# A minibinder at an arginine-bearing strand of a PhzF family protein

An arginine projects from an exposed strand of the target, a bacterial PhzF family phenazine biosynthesis protein. Flanked by leucines, it offers a binder both a positive charge and a backbone to pair with. The structures and binding effects described here all come from computation, not measurement.

Target sequence: MRHRYLTADVFTDRPFGGNPLAVFPDARNIPPGRMQQVARELNLSETVFVLPPDDPAHTRKLRIFTPGQELPFAGHPTVGTAHVLAALEEIPLVEPATRIVFEEGVGPVPVTIRVQRGVPVFAQLTAARLPEQGPPAPPAADLAALLSLDPDDVLDGEDRAETWSCGVGFLFVPVQSRAALGRVRLRQDLWETMLAGSWAPHLFVLCREPELPGSALRARMFAPAMGIAEDPATGGACSALGGWIAARAKERQGTLRLVVEQGFEMGRPSLLHLEVDLQEGTPTAVRVGGATVLMSQGWMEAGE

Starting binder, 71 residues: SRREEARRQFRQLSPEQRQEAYGRGMQRLVAATGEGNGIVHVPPNVSDEEFDALLEEIVIDDMEEVLRSVR

Predicted structure:
Amino acid sequence: MRHRYLTADVFTDRPFGGNPLAVFPDARNIPPGRMQQVARELNLSETVFVLPPDDPAHTRKLRIFTPGQELPFAGHPTVGTAHVLAALEEIPLVEPATRIVFEEGVGPVPVTIRVQRGVPVFAQLTAARLPEQGPPAPPAADLAALLSLDPDDVLDGEDRAETWSCGVGFLFVPVQSRAALGRVRLRQDLWETMLAGSWAPHLFVLCREPELPGSALRARMFAPAMGIAEDPATGGACSALGGWIAARAKERQGTLRLVVEQGFEMGRPSLLHLEVDLQEGTPTAVRVGGATVLMSQGWMEAGE
Amino acid sequence: SRREEARRQFRQLSPEQRQEAYGRGMQRLVAATGEGNGIVHVPPNVSDEEFDALLEEIVIDDMEEVLRSVR
């Protein structure tokens, strides 16, 4: 039996930017035992299988697979699937905003889709867990060596390296400039001794020197522990970044909104929109969103 | 009016054009707040919908300005 799927680039307003995704908008007749094999065959970062919800109050159930395993949640698959379903008119659209809930392994995930003239233009998820600060980061000099940078490139003042998680631990490393960020080369040998097996083995290297007007940050993400040299757009890291941002904010109430540039250095420019609600200086919600571009559609033989 | 025409043009933007327009709107908001760090603070008494409406009006202001420059 052949099953329709679409591919999309997520966290981008242009083809060939962002993070690629495959979506099966109706996976009811795909044998559950075949989903991992289908994801392996497609060999994209993730593949999503959309199913009816278990709770009728929810919109759809999602099963998310890398080529190697099922994930209980992933950021760009959630954002991209919302866009795909809206674009296919598989869900009722309400202007200016459509609110849905996906059932994922982590539980219900609220998603808001901005709709203009019947077209989805933006989708954002609410992170299921608030940012939690982890163990101290390695010293700045060690991080400079790890990243093939000069010692003065890694910041160690108010902007300093910290670990944060919304479920997956990330090491946030602020650097001096976009030029320094462009010079980063992860030393695999040092990563294996310093970070492998640690609370935060994945690196999110950032600077406050974005390229585009209206952006706040430029970043690169390295995750050898996931089998990925560099990821173009990382929603989970952007969620956890909310903790790093809030810890430095002067504001104690209201919402911080910012745009994070990622993936530019690898030729997949991505824009991640981060929102952090604050109460008494502490995050009470984190939302991550972006645009999506539909790239292709096809039919996959899932076997019998 | 030019304002009505700007709104009409805004509603006809492609997804790509719309993303670019929001980027410019964010840039103007950052400049207006004087922070210079690219982060916009939305006060607690302003809802997400109210903020998005404000951003849309800023984008429409830009488009109206272009129409004003046409002879």

That arginine is the target's R257. The starting binder pairs its short strand with the target's, V40 hydrogen bonding to the backbone of R257 and V42 to that of T255. Just before this strand, binder I39 rests against target I245, L256 and L258. Each design below makes swaps in the working design, the best binder so far, and is compared with it.

## The loop leading into the binder strand

Y22H+I39D is predicted to reduce target engagement sharply, leaving no reliable pose. Binder Y22 only grazes target R114, whereas I39 occupies a hydrophobic patch. Burying an aspartate there would plausibly be costly, though neither swap is tested alone.

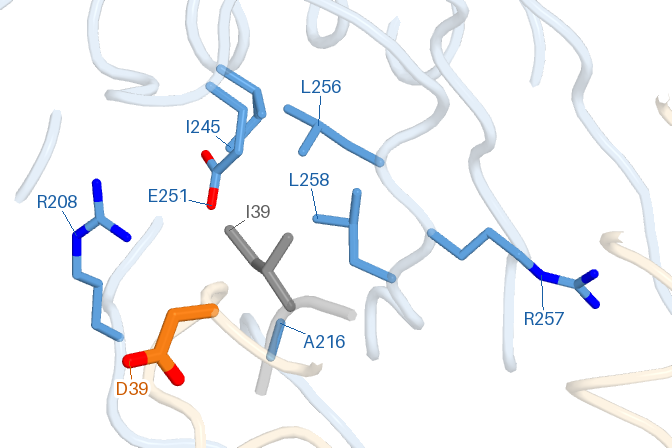
I39D overlaid on the earlier pose near target I245, L256 and L258, with the old side chain gray, the new one orange and target residues blue. Each close-up shows one of several predicted models, with close polar atoms joined by dashes; the discussion ignores those that don't recur across predictions.

The I39L+P43D+F51G form also performs far worse in the model and cannot be placed with confidence. Leucine keeps position 39 hydrophobic, but glycine removes the ring that lies against target R257, and aspartate replaces a rigid proline near target G254. Any of these could be responsible.

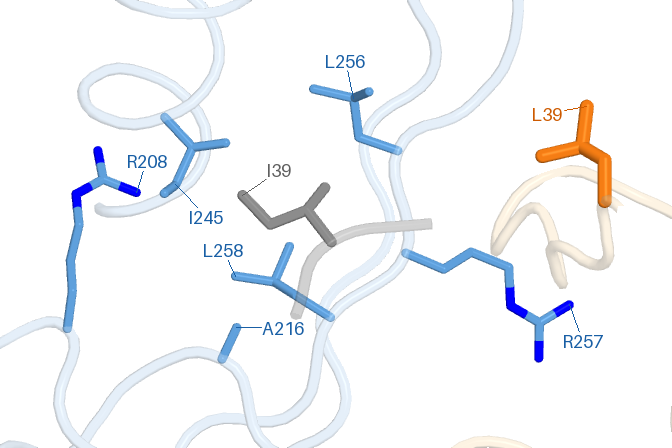
I39L overlaid on the earlier pose, beside target I245, L256 and L258.

## Helix 2 and the strand edge

R18M+Q19R+H41F is a better predicted binder and becomes the working design. M18 trades a hydrogen bond to target Q116 for packing against Q116, R117 and V121. R19, replacing a loosely engaged glutamine, bonds to the backbone of target D13 and touches A291. F41 loses histidine's hydrogen bond to target Q253 but lies across E251, Q253, G254 and L256. The broader packing may explain the gain.

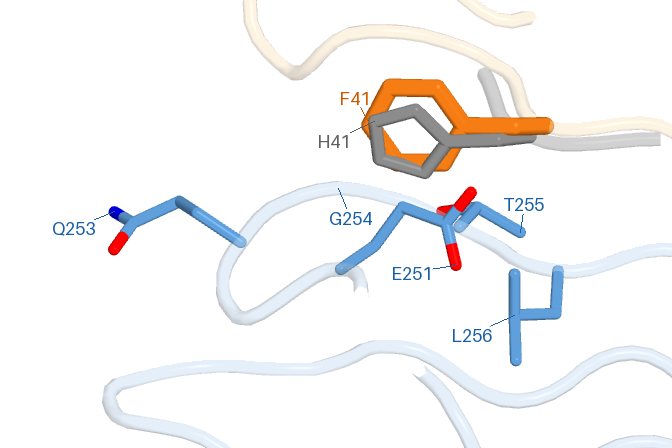
H41F beside target E251, Q253, G254 and L256.

M18T+I39V leaves computed engagement about the same, and the working design stays. T18 gives up methionine's contacts, while V39 still reaches target L256 and L258. The pose shifts, and binder R19 gains a salt bridge to target D13, perhaps offsetting the loss.

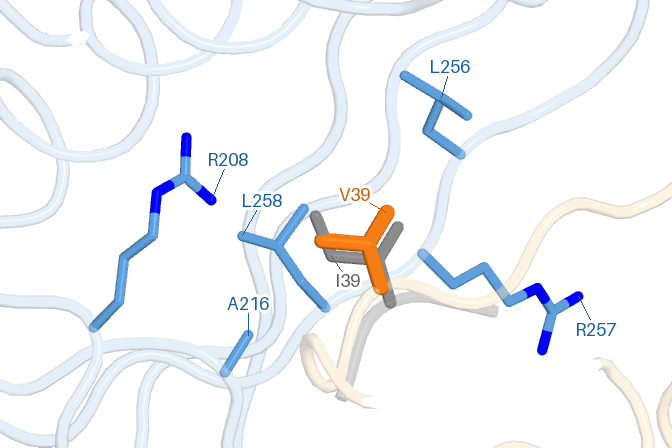
I39V beside target L256, R257 and L258.

Q12H+N37I is expected to perform far worse, with no dependable pose. Binder Q12 has no steady contact and N37 merely brushes target A216, so the contacts do not explain the drop.

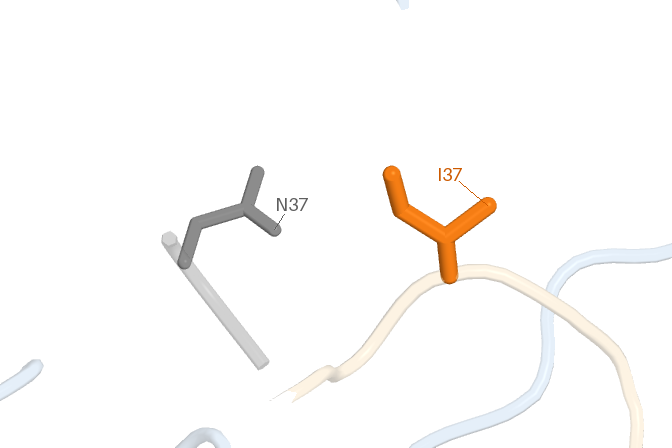
N37I overlaid on the earlier pose, with no target residue near enough to draw.

G23K+F41H is modelled as a better binder, and both swaps are carried forward. Where glycine made no lasting contact, K23 forms a salt bridge with target D13. The restored H41 regains its hydrogen bond to the backbone of target Q253 and keeps contact with E251 and L256. These polar gains appear to outweigh a lost salt bridge between binder D52 and target R114.

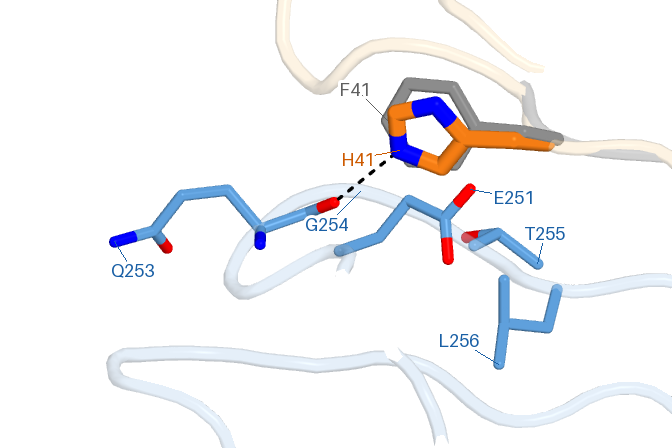
F41H beside target E251, Q253 and L256.

L13M+I39V+P44T greatly reduces predicted engagement, and the pose becomes uncertain. Binder L13 had bonded through its backbone to target R117, and P44 had rested on target Q253 and G254. Valine was tolerated at position 39 earlier, which points toward the other swaps or the combination.

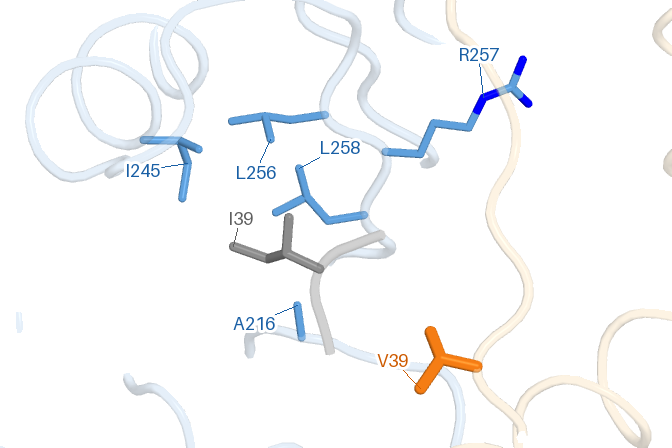
I39V overlaid on the earlier pose, near target I245, L256 and L258.

## The binder helices and the target's strand face

The R24Q+V59P+E65D form performs far better in the model and becomes the working design. The swapped residues hardly engage the target: Q24 just reaches target R114, and positions 59 and 65 make no steady contact before or after. The pose, however, shifts. Binder F10, R11 and L13 release their backbone bonds to target R117, while binder E16 forms a salt bridge with target R99, R19 bonds to target T255, and K23 settles against target R257. Removing a positive charge near the target's arginines may favor this arrangement.

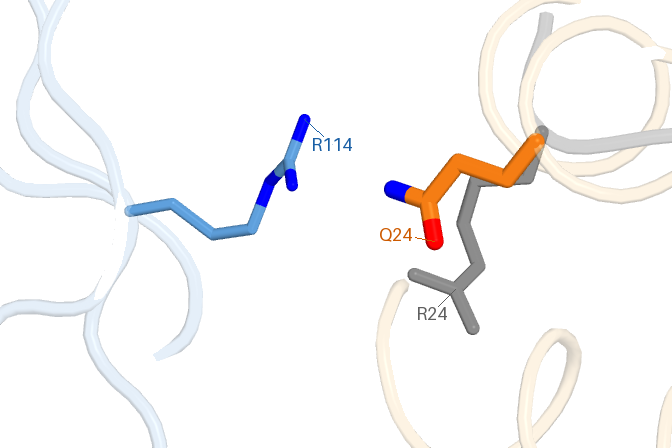
R24Q near target R114, with the old binder overlaid on the new pose.

M18R+R19K is a much worse predicted binder. Position 18 is now out of contact with either side chain. K19 keeps the charge but loses arginine's hydrogen bond to target T255, and the bridge from binder E16 to target R99 also disappears. The pair of swaps seems to unseat the start of helix 2.

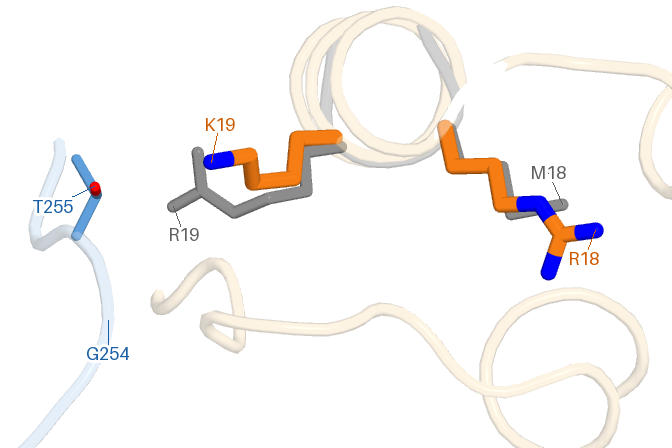
M18R and R19K near target G254 and T255.

R19E+E20A+G38E cuts computed engagement steeply and yields no trustworthy pose. It reverses the charge at position 19 and removes an acid near target R114. It also adds bulk where binder G38 skims target G214, S215, A216, R257 and L258, a space that may be too tight for glutamate.

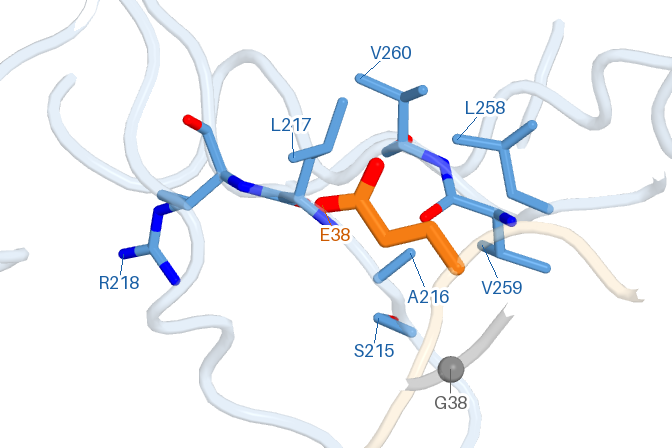
G38E overlaid on the earlier pose, near target S215, A216 and L258.

R19K+Q27W is likewise expected to perform far worse, without a settled pose. Binder Q27 had lain against target R257, and tryptophan may crowd that spot. However, R19K has now appeared in two much weaker predictions, so the tryptophan cannot be singled out.

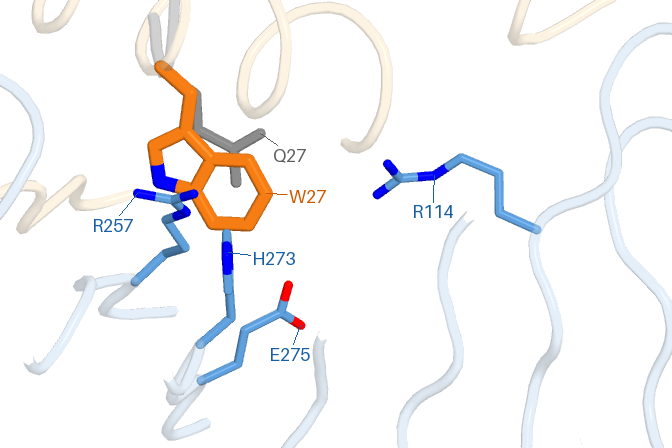
Q27W overlaid on the earlier pose, beside target R114, R257 and E275.

A31T+I39Q+V42A is modelled as a far worse binder, with no convincing placement. Threonine enlarges a residue close to target P213 and G214, and glutamine brings a polar group to target L256 and L258. Alanine can still offer a backbone bond to target T255 but favors strands less than valine, so the pairing may suffer.

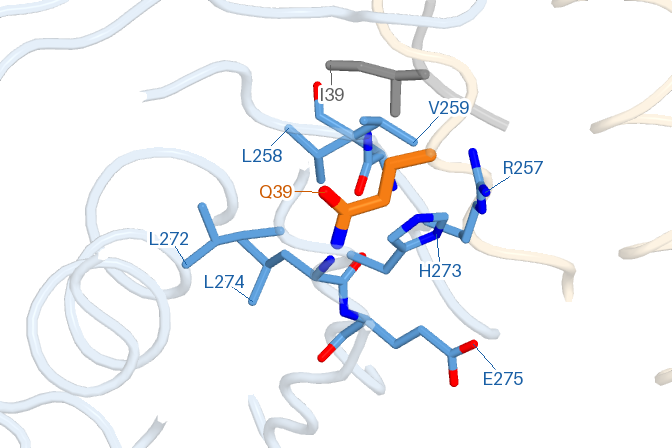
I39Q overlaid on the earlier pose, near target R257, L258 and V259.

F10W+K23G improves predicted engagement and becomes the working design. Position 10 has no steady contact in either form. Glycine gives up lysine's salt bridge to target E275 and most of its contact with R257, and binder R19 loses its bond to target T255. In exchange, binder E20 forms salt bridges with target R114 and R257, despite the nearby negative charge of E275. Lysine, which accompanied a gain in the earlier pose, may obstruct that pairing in this one.

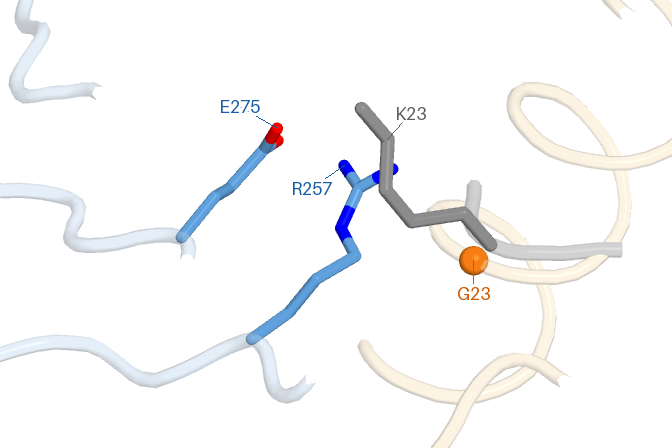
K23G beside target R257 and E275.

## The paired strands and their surroundings

The V40F+P43S form performs far worse in the model. F40 keeps the backbone bond to target R257 and adds side-chain contact, while S43, like proline, only brushes target G254. Binder Q27 and V42 lose their hold on R257, suggesting that the ring displaces better partners.

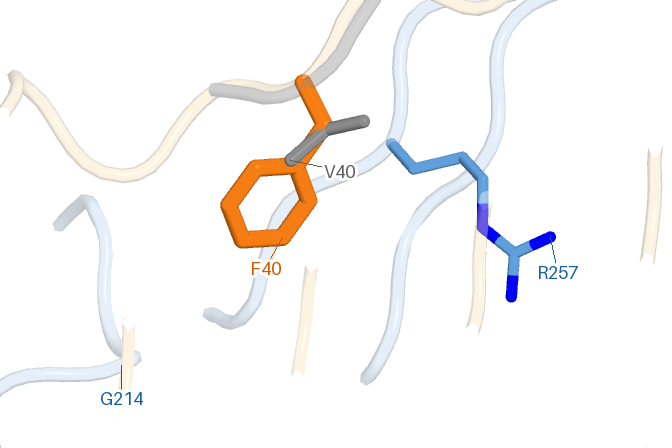
V40F beside target G214 and R257.

S69T+R71A is predicted to bind about as well as the working design and is not kept. T69 touches target R114 and hydrogen bonds to Q116, which serine only approached, while position 71 stays marginally near target P96. These peripheral contacts appear to add little.

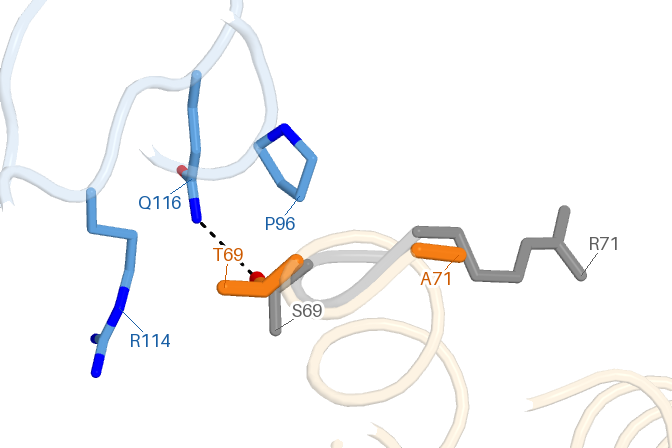
S69T and R71A near target P96, R114 and Q116.

E20F+Q24R+V70Y reduces computed engagement. F20 loses the salt bridges to target R114 and R257, R24 returns a positive charge beside R114, and Y70 loses valine's faint contact with target P96. Binder Q27 turns toward the backbone of target G214, and both it and V42 leave R257. Poorer charge matching is a likely cause.

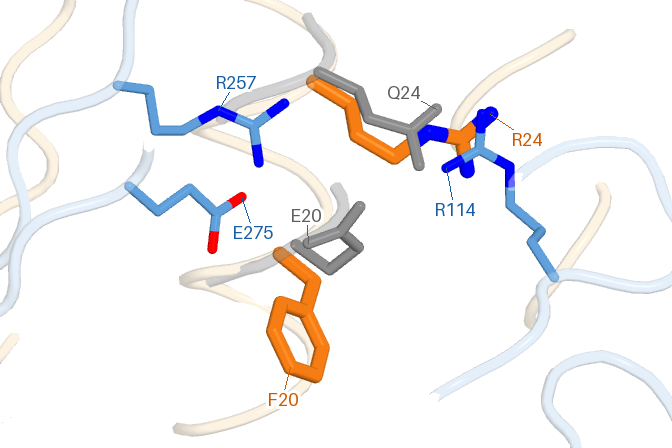
E20F and Q24R beside target R114, R257 and E275.

E16F+H41A+P44I is also expected to perform worse. F16 cannot form glutamate's salt bridge with target R99. A41 still touches target E251 but loses L256 and the bond to Q253, and I44 keeps target Q253 but not G254. Each swap sheds a contact, so the cost may be shared.

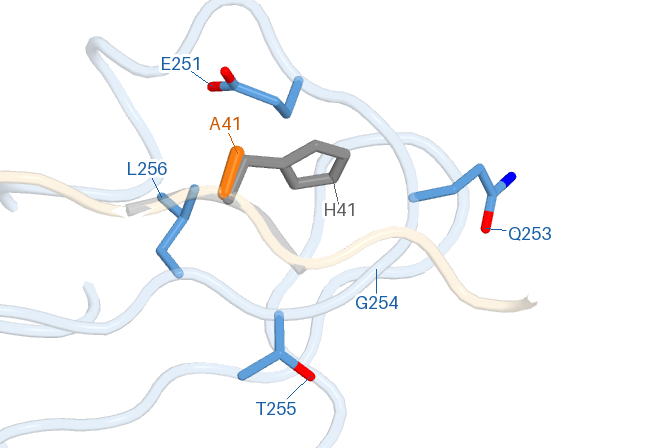
H41A beside target E251, Q253 and L256.

## What the target wants from a binder

The best design is the one produced by F10W+K23G. It differs from the start by F10W+R18M+Q19R+R24Q+V59P+E65D and is predicted to bind far better, with a confidently modelled interface.

Final binder: SRREEARRQWRQLSPEQMREAYGQGMQRLVAATGEGNGIVHVPPNVSDEEFDALLEEIPIDDMEDVLRSVR

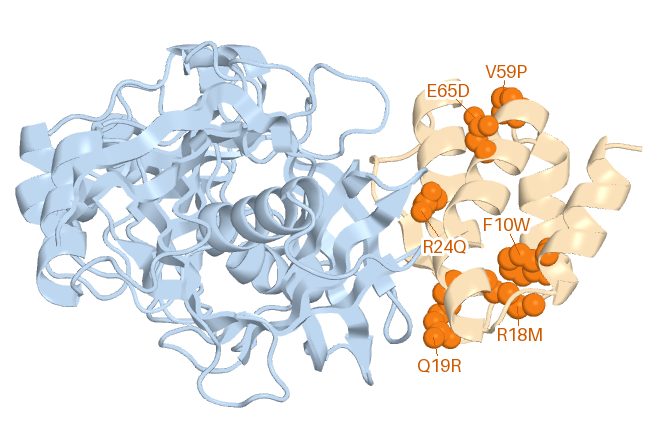
The final complex, with the target pale blue, the binder pale orange and side chains that differ from the start as orange spheres.

Because the swaps come in groups, preferences at single positions remain inferences. The predictions favor a short binder strand paired with target T255 and R257, with compact valines at binder positions 40 and 42. Position 39 suits a branched hydrophobic residue against target L256 and L258, most consistently isoleucine. Position 41 suits a ring beside target E251 and L256, with histidine adding a bond to Q253, and proline fits at position 44.

On helix 2, the predictions favor glutamates at positions 16 and 20 to meet target R99, R114 and R257, and glutamine at 27 to hydrogen bond to R257. Arginine at 19 is worth keeping, although it makes no steady contact in the final pose. In that pose, they disfavor positive charge at 23 and 24. They also argue against polar residues at 39, and against bulk at 27, 38 or 40 that could crowd the partners gathered around target R257.